The target was an ABM domain-containing protein.

Target sequence: MSAVVLPEPDADESGPYTHLGFAKAKPGHEEAVEELILGLVGPLRAESGCVEFHVHRDRADRSSFVIYEMFRSKAELEEHLGMQYVHDFRRDIQPHVEGPLRQQFLRMCSTHPAVGE

Starting binder sequence: MKFSKEELKELLLEYPDDAAEIARKYFNEVLGIDVDEDDYVFVIISSSNFIISADTKNGFKEYKV

Here is the predicted structure of the unmutated complex.
């Protein structure tokens, strides 16, 4: 599956736009998946719209990864998702994962200290 | 099959699991951009923007609907 649907923020919403990505590595591909995801850290955090970007591996299941990303707005996440290096990542990770990455988009109900400063 | 920008948007919203195939047809049939079955295709769907993109033999192509 090669699509992402970006839900519209609520009319009264302010603050950053949060995206969680969930990747499941094929057996024996865990290090390849980690390397590809970690390759995003530099360029992604260099984007002016990036508030946070963190890569996690599940403590109990070494094949499961959680990508946490937060952008200043839906529009800046949208711009990010359209970049060449992100497109290349989506293509390059496909052989190493079981199925498409599951995605979740969240409304922040609290304030973020860096954005609220 | 001919389809308009509005038909593309309707299909992408209704069938997001088929989005790559829908977008591939639009590239070939409407935009005249050669995107074959092995070319990687991605679609971004939002209320304000629909973006289709593909790796083609002639490079990366991106189109905002």
């Amino acid at each position: 599956m090669s699509a992402v649907v970006l839900p519209e923020p609520d009319a009264d919403e302010s603050g950053p736009y949060t995206h969680l990505g969930f990747a499941k590595a094929k057996p024996g591909h865990e290090e390849a998946v980690e390397e590809l995801i970690l390759g995003l850290v530099g360029p992604l955090r260099a984007e002016s719209g990036c508030v946070e970007f963190h890569v996690h591996r599940d403590r109990a299941d070494r094949s499961s990864f959680v990508i946490y990303e937060m952008f200043r707005s839906k529009a800046e996440l949208e711009e990010h998702l359209g970049m060449q290096y992100v497109h290349d990542f989506r293509r390059d990770i496909q052989p190493h994962v079981e199925g498409p990455l599951r995605q979740q988009f969240l409304r922040m109900c609290s304030t973020h200290p860096a954005v609220g400063e | 099959m001919k389809f308009s920008k509005e038909e593309l948007k309707e299909l992408l919203l209704e069938y997001p699991d088929d989005a790559a195939e829908i977008a591939r047809k639009y590239f070939n049939e409407v935009l005249g951009i050669d995107v074959d079955e092995d070319d990687y295709v991605f679609v971004i769907i939002s209320s304000s923007n629909f973006i289709i993109s593909a790796d083609t033999k002639n490079g990366f192509k991106e189109y905002k609907v």

All structures and binding effects described here were predicted by computation, and none was measured.

The first variant carried S53T, on the binder's second strand, where serine made a hydrogen bond to target H87. Predicted affinity was far higher, and the variant became the parent sequence. Threonine kept the hydrogen bond and also rested against target G82 and H87, while binder I51 and F60 gained contacts with target E78 and M83, respectively. The added methyl group probably filled space beside the target helix, and threonine's preference for strands may have helped.

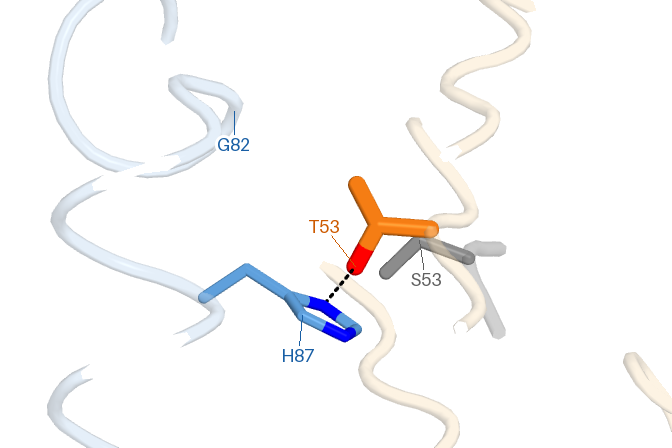
S53T beside target G82 and H87, with the old side chain in gray, the new one in orange and target residues in blue. These views use one predicted model apiece and draw its polar contacts as dashes; some don't hold up in repeat predictions, and the text doesn't count them.

F42Q replaced a first-strand ring that lay against target S2, A3, V4 and R90. This variant was predicted to bind more weakly than the parent sequence. Glutamine hydrogen-bonded to target R90 and the backbone of L81, but gave up the contacts with S2 through V4. Binder V43 also lost its backbone bond to target S2, although binder P16, D17 and A19 gained contacts nearby. The new polar bonds apparently could not replace a large hydrophobic surface.

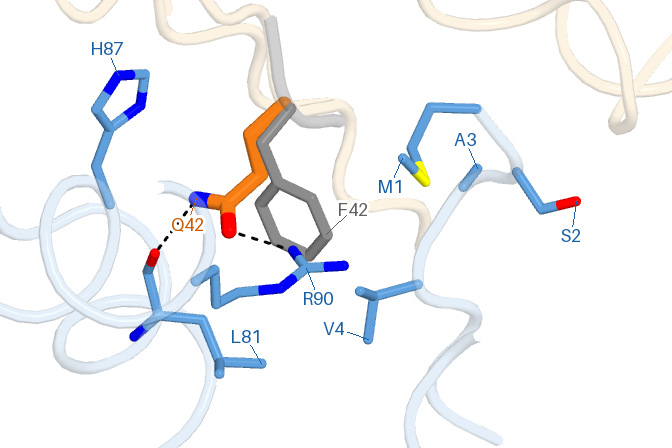
F42Q with target M1, S2, A3, V4, L81, H87 and R90.

In a binder loop, Y40I changed the tyrosine that leaned on target H87, R90 and R91. The edit was predicted to destabilize the complex greatly. The binder could not be placed reliably, so its new contacts were unknown. A short, branched side chain may have been unable to cover the histidine and arginines as the flat ring had.

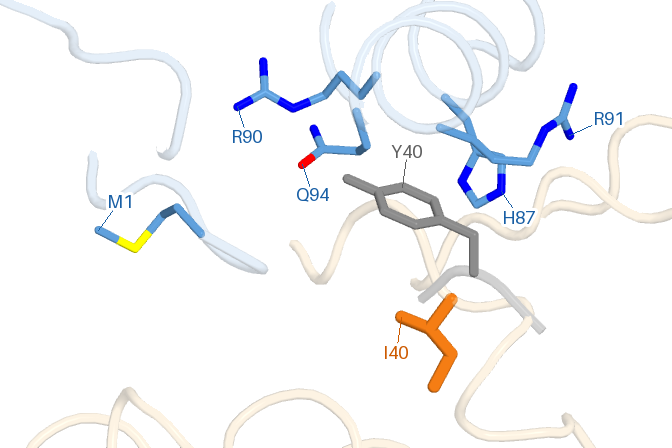
Y40I, laid onto the pose of the parent sequence, with target M1, H87, R90, R91 and Q94.

I44F put a ring on the first strand, where isoleucine touched target V4 and L81. Predicted affinity was much lower. No trustworthy arrangement of the complex emerged, leaving the cause uncertain. Both residues are hydrophobic, so the likelier problem was that phenylalanine was too large or the wrong shape for the space.

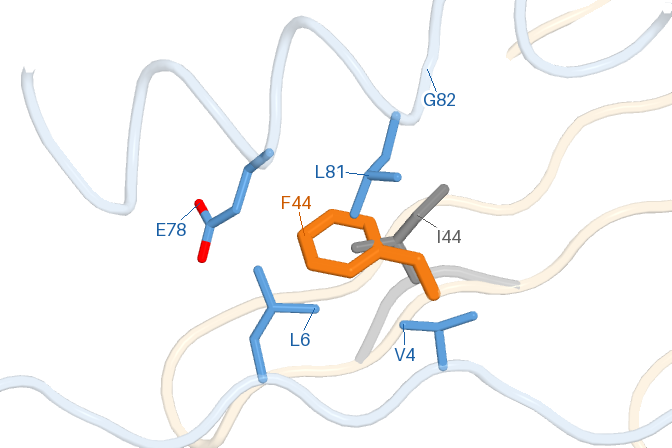
I44F with target V4, L6, E78, L81 and G82.

F42M exchanged the phenylalanine spanning target S2, A3, V4 and R90 for a flexible hydrophobic chain. The variant was predicted to bind far more weakly, and its position on the target was too uncertain to assign contacts. Together with F42Q, this suggested that the site needed the breadth and rigidity of a ring as well as hydrophobicity.

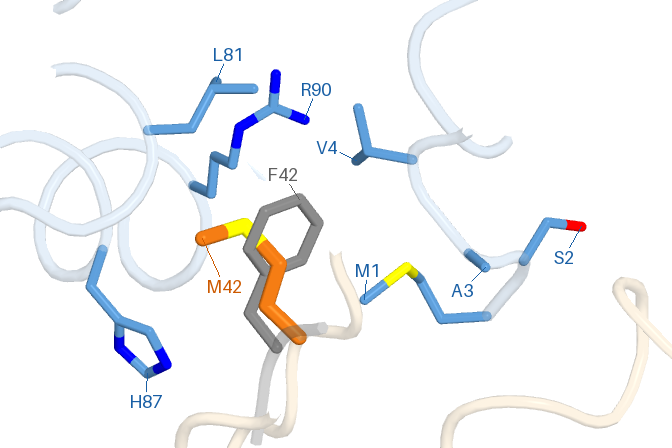
F42M with target M1, S2, A3, V4, L81, H87 and R90.

T53N replaced the threonine that touched target G82 and hydrogen-bonded to H87. Predicted affinity was lower, and T53 stayed. Asparagine only grazed target L81, G82, H87 and R90, and binder S46 lost a hydrogen bond to target K74. The amide probably could not reproduce the geometry of the short hydroxyl side chain that serine and threonine both offered.

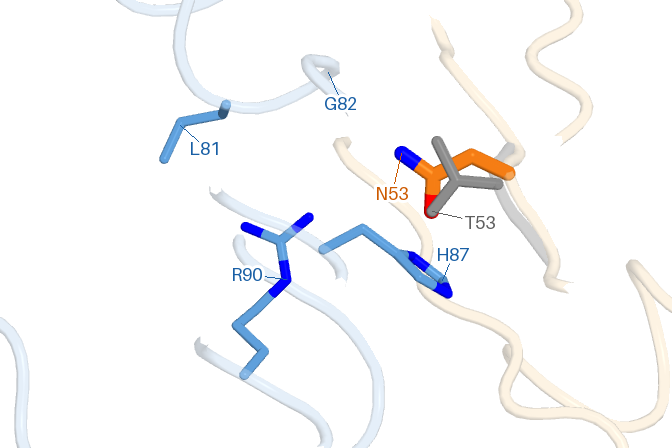
T53N with target L81, G82, H87 and R90.

On the third strand, E62F changed a glutamate that sat against target G82. The edit was predicted to destabilize the complex. Phenylalanine still met only G82, while binder D55 traded its hydrogen bond to target H87 for simple contact, and binder T53 and F60 lost their packing against target H87 and M83, respectively. The bulky ring may have disturbed its neighbors without finding a hydrophobic partner.

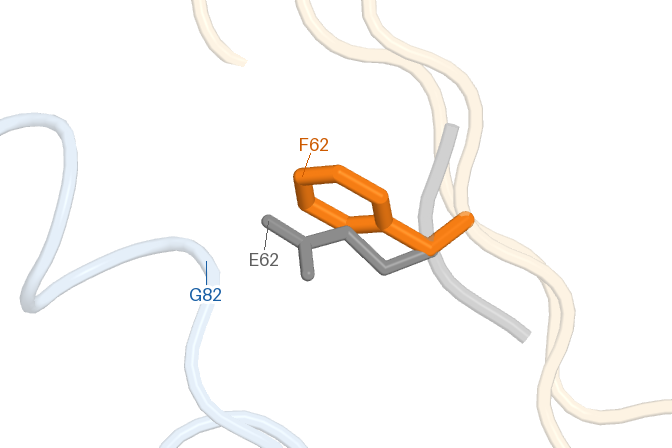
E62F beside target G82.

E62K reversed the charge of that same glutamate next to target G82. This variant was predicted to bind more tightly and became the parent sequence, now carrying S53T and E62K. Lysine kept the G82 contact, while binder I44 and F60 lost touch with target V4 and M83, respectively, so the contacts did not explain the gain. One plausible cause was the removal of a negative charge near target E79 while the position stayed polar.

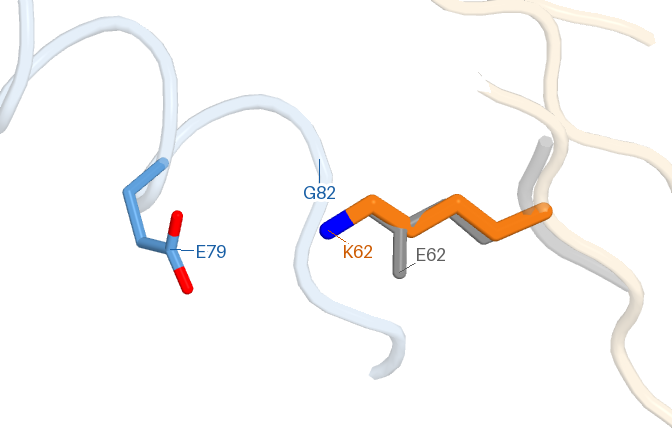
E62K with target E79 and G82.

K62R swapped the lysine resting on target G82 for another positive residue. Predicted affinity was essentially unchanged, and lysine was retained. Arginine kept the G82 contact and added a salt bridge to target E79. That bridge seemed to be worth little, perhaps because water competed for both charges.

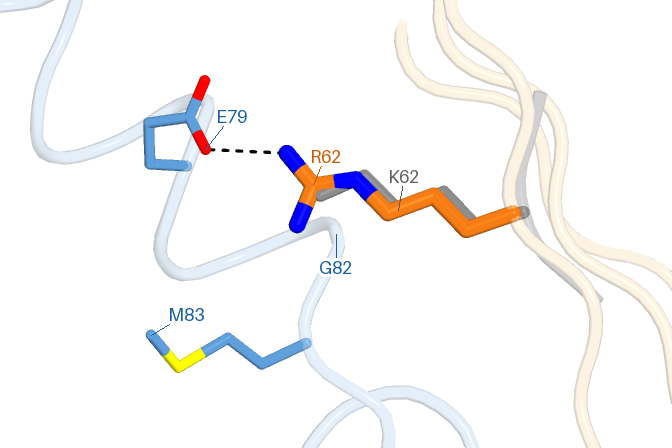
K62R with target E79, G82 and M83.

F60M removed a third-strand ring that lay over target Q84 and H87. The variant was predicted to bind more weakly. Methionine reached the same residues, and binder K62 gained a hydrogen bond to the backbone of target G82, but binder T53 no longer pressed against target H87. A flexible chain presumably supported this patch less well than a flat aromatic face.

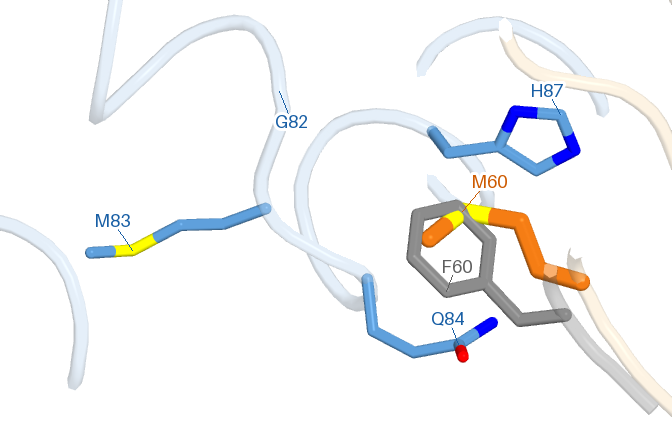
F60M with target G82, M83, Q84 and H87.

V43K introduced a charge into the first strand, where valine touched target A3 and paired through its backbone with target S2 and V4. A large destabilization of the complex was predicted. Lysine held on to A3 and V4, but the backbone bond to S2 disappeared. Replacing a compact, strand-favoring residue with a long, charged one probably frayed the pairing between the chains.

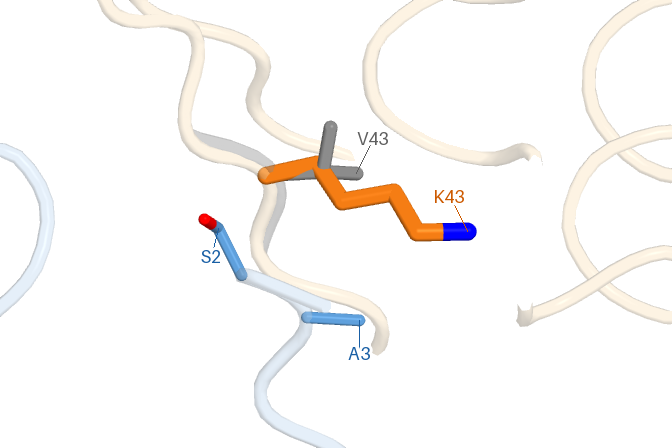
V43K with target S2 and A3.

Farther along that strand, I45V shortened a residue that contacted target V5 and made backbone hydrogen bonds with target V4 and L6. The variant was predicted to bind about as tightly as the parent sequence and was not carried forward. Valine preserved all of these interactions, suggesting that a branched hydrophobic residue sufficed and the extra carbon mattered little.

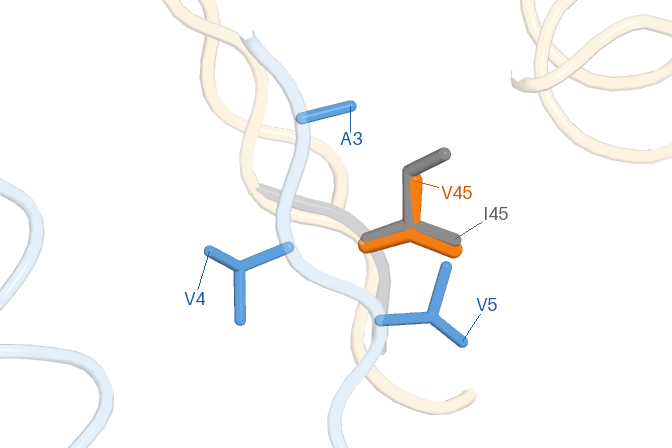
I45V with target A3, V4 and V5.

K62N placed a neutral amide where lysine met target G82. Predicted affinity stayed about the same, so the parent sequence kept K62. Asparagine hydrogen-bonded to the backbone of G82. Binder I44 and F60 regained their contacts with target V4 and M83, while binder T53 lost its packing against target H87. A positive charge thus seemed unnecessary here, supporting the idea that E62K had helped by replacing an acid with another polar residue.

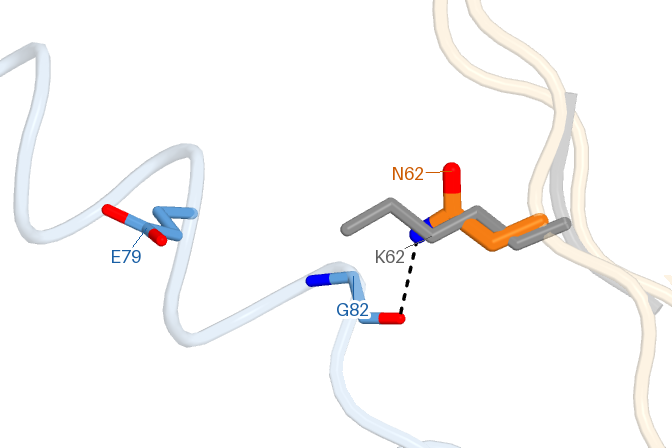
K62N with target E79 and G82.

F60L substituted a branched aliphatic side chain for the ring covering target Q84 and H87. The resulting binder was predicted to bind much more weakly. Leucine still touched both residues, and binder S46 gained a contact with target L6, but target H87 lost its packing with binder T53 and its hydrogen bond with binder D55. As with methionine, the ring's absence appeared to loosen the cluster around the histidine.

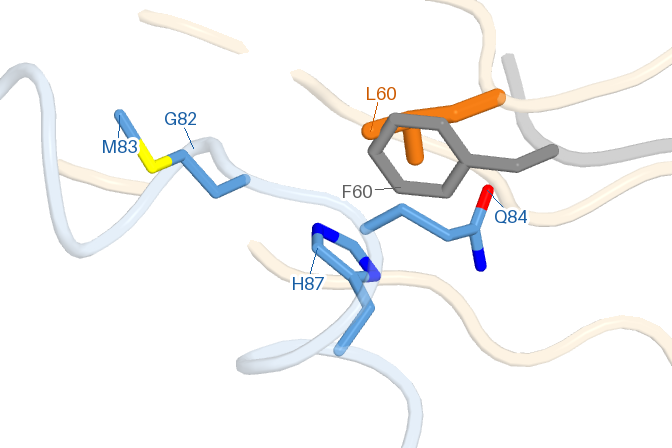
F60L with target G82, M83, Q84 and H87.

K64Q neutralized a third-strand lysine that had no persistent contact with the target. The edit was predicted to leave the stability of the complex about where it was, and it was not kept. Glutamine found no lasting partner either, so the position probably lay outside the working interface.

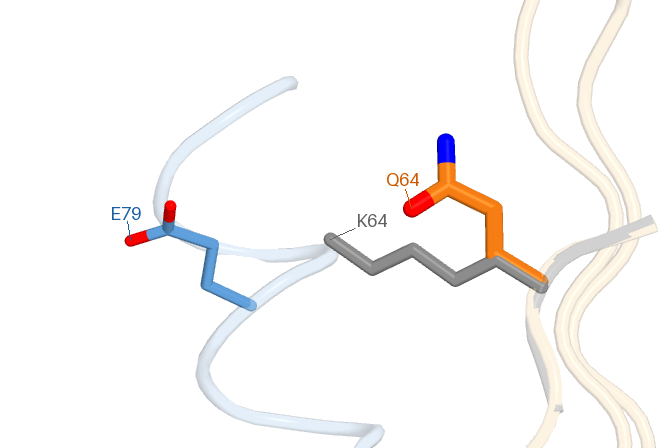
K64Q with target E79.

D55W replaced a second-strand aspartate that hydrogen-bonded to target H87 and formed a salt bridge with target R91, while sitting near the like charge of target D88. Predicted affinity fell sharply. Tryptophan lay against target Q84 and R91 without either polar interaction, and binder Y40 lost contact with target H87. The aspartate's bonds evidently outweighed any repulsion from D88, though the bulk of tryptophan may also have contributed.

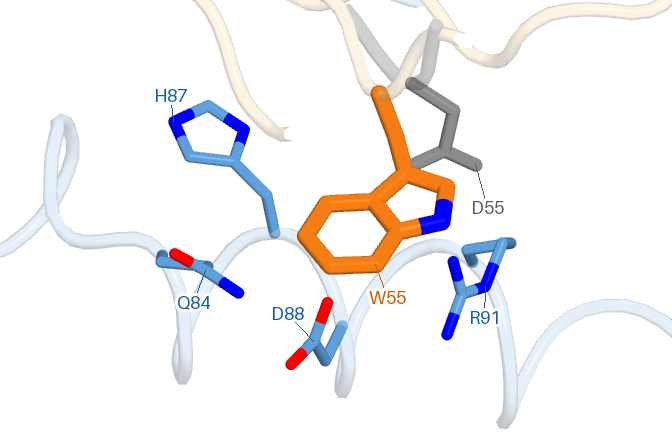
D55W with target Q84, H87, D88 and R91.

The best design overall carried S53T and E62K. It was predicted to bind far more tightly than the starting binder, and its interface was modelled with confidence.

Final binder sequence: MKFSKEELKELLLEYPDDAAEIARKYFNEVLGIDVDEDDYVFVIISSSNFIITADTKNGFKKYKV

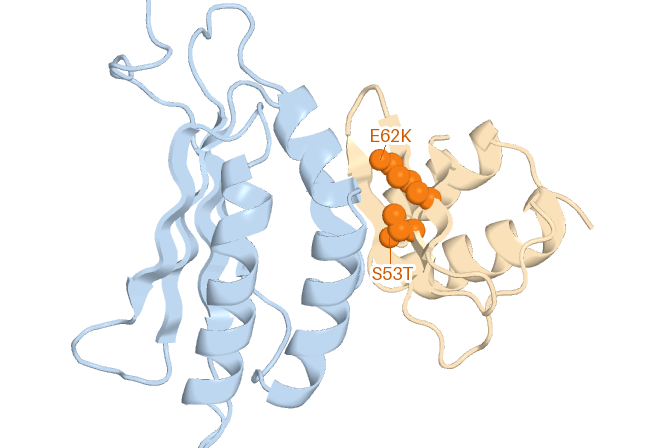
The whole final complex, with the target in pale blue, the binder in pale orange and the side chains changed by S53T and E62K as orange spheres.

The predictions favored a binder that paired its first strand with the target's N-terminal segment, S2 through L6, and surrounded target H87 with closely fitting side chains. On that strand they favored an aromatic ring at binder position 42 and branched hydrophobic residues at 43, 44 and 45, with either isoleucine or valine serving at 45. Around target H87 they favored the rings of binder Y40 and F60, a threonine at 53 for both hydrogen bonding and packing, and an aspartate at 55 that also reached target R91. Binder position 62 did best with a polar, non-acidic residue such as lysine, arginine or asparagine, while 64 accepted lysine or glutamine alike. The edits to avoid, according to the predictions, were non-aromatic replacements at 40, 42 and 60, a long charged chain at 43, large rings at 44, 55 and 62, an amide at 53 and an acid at 62.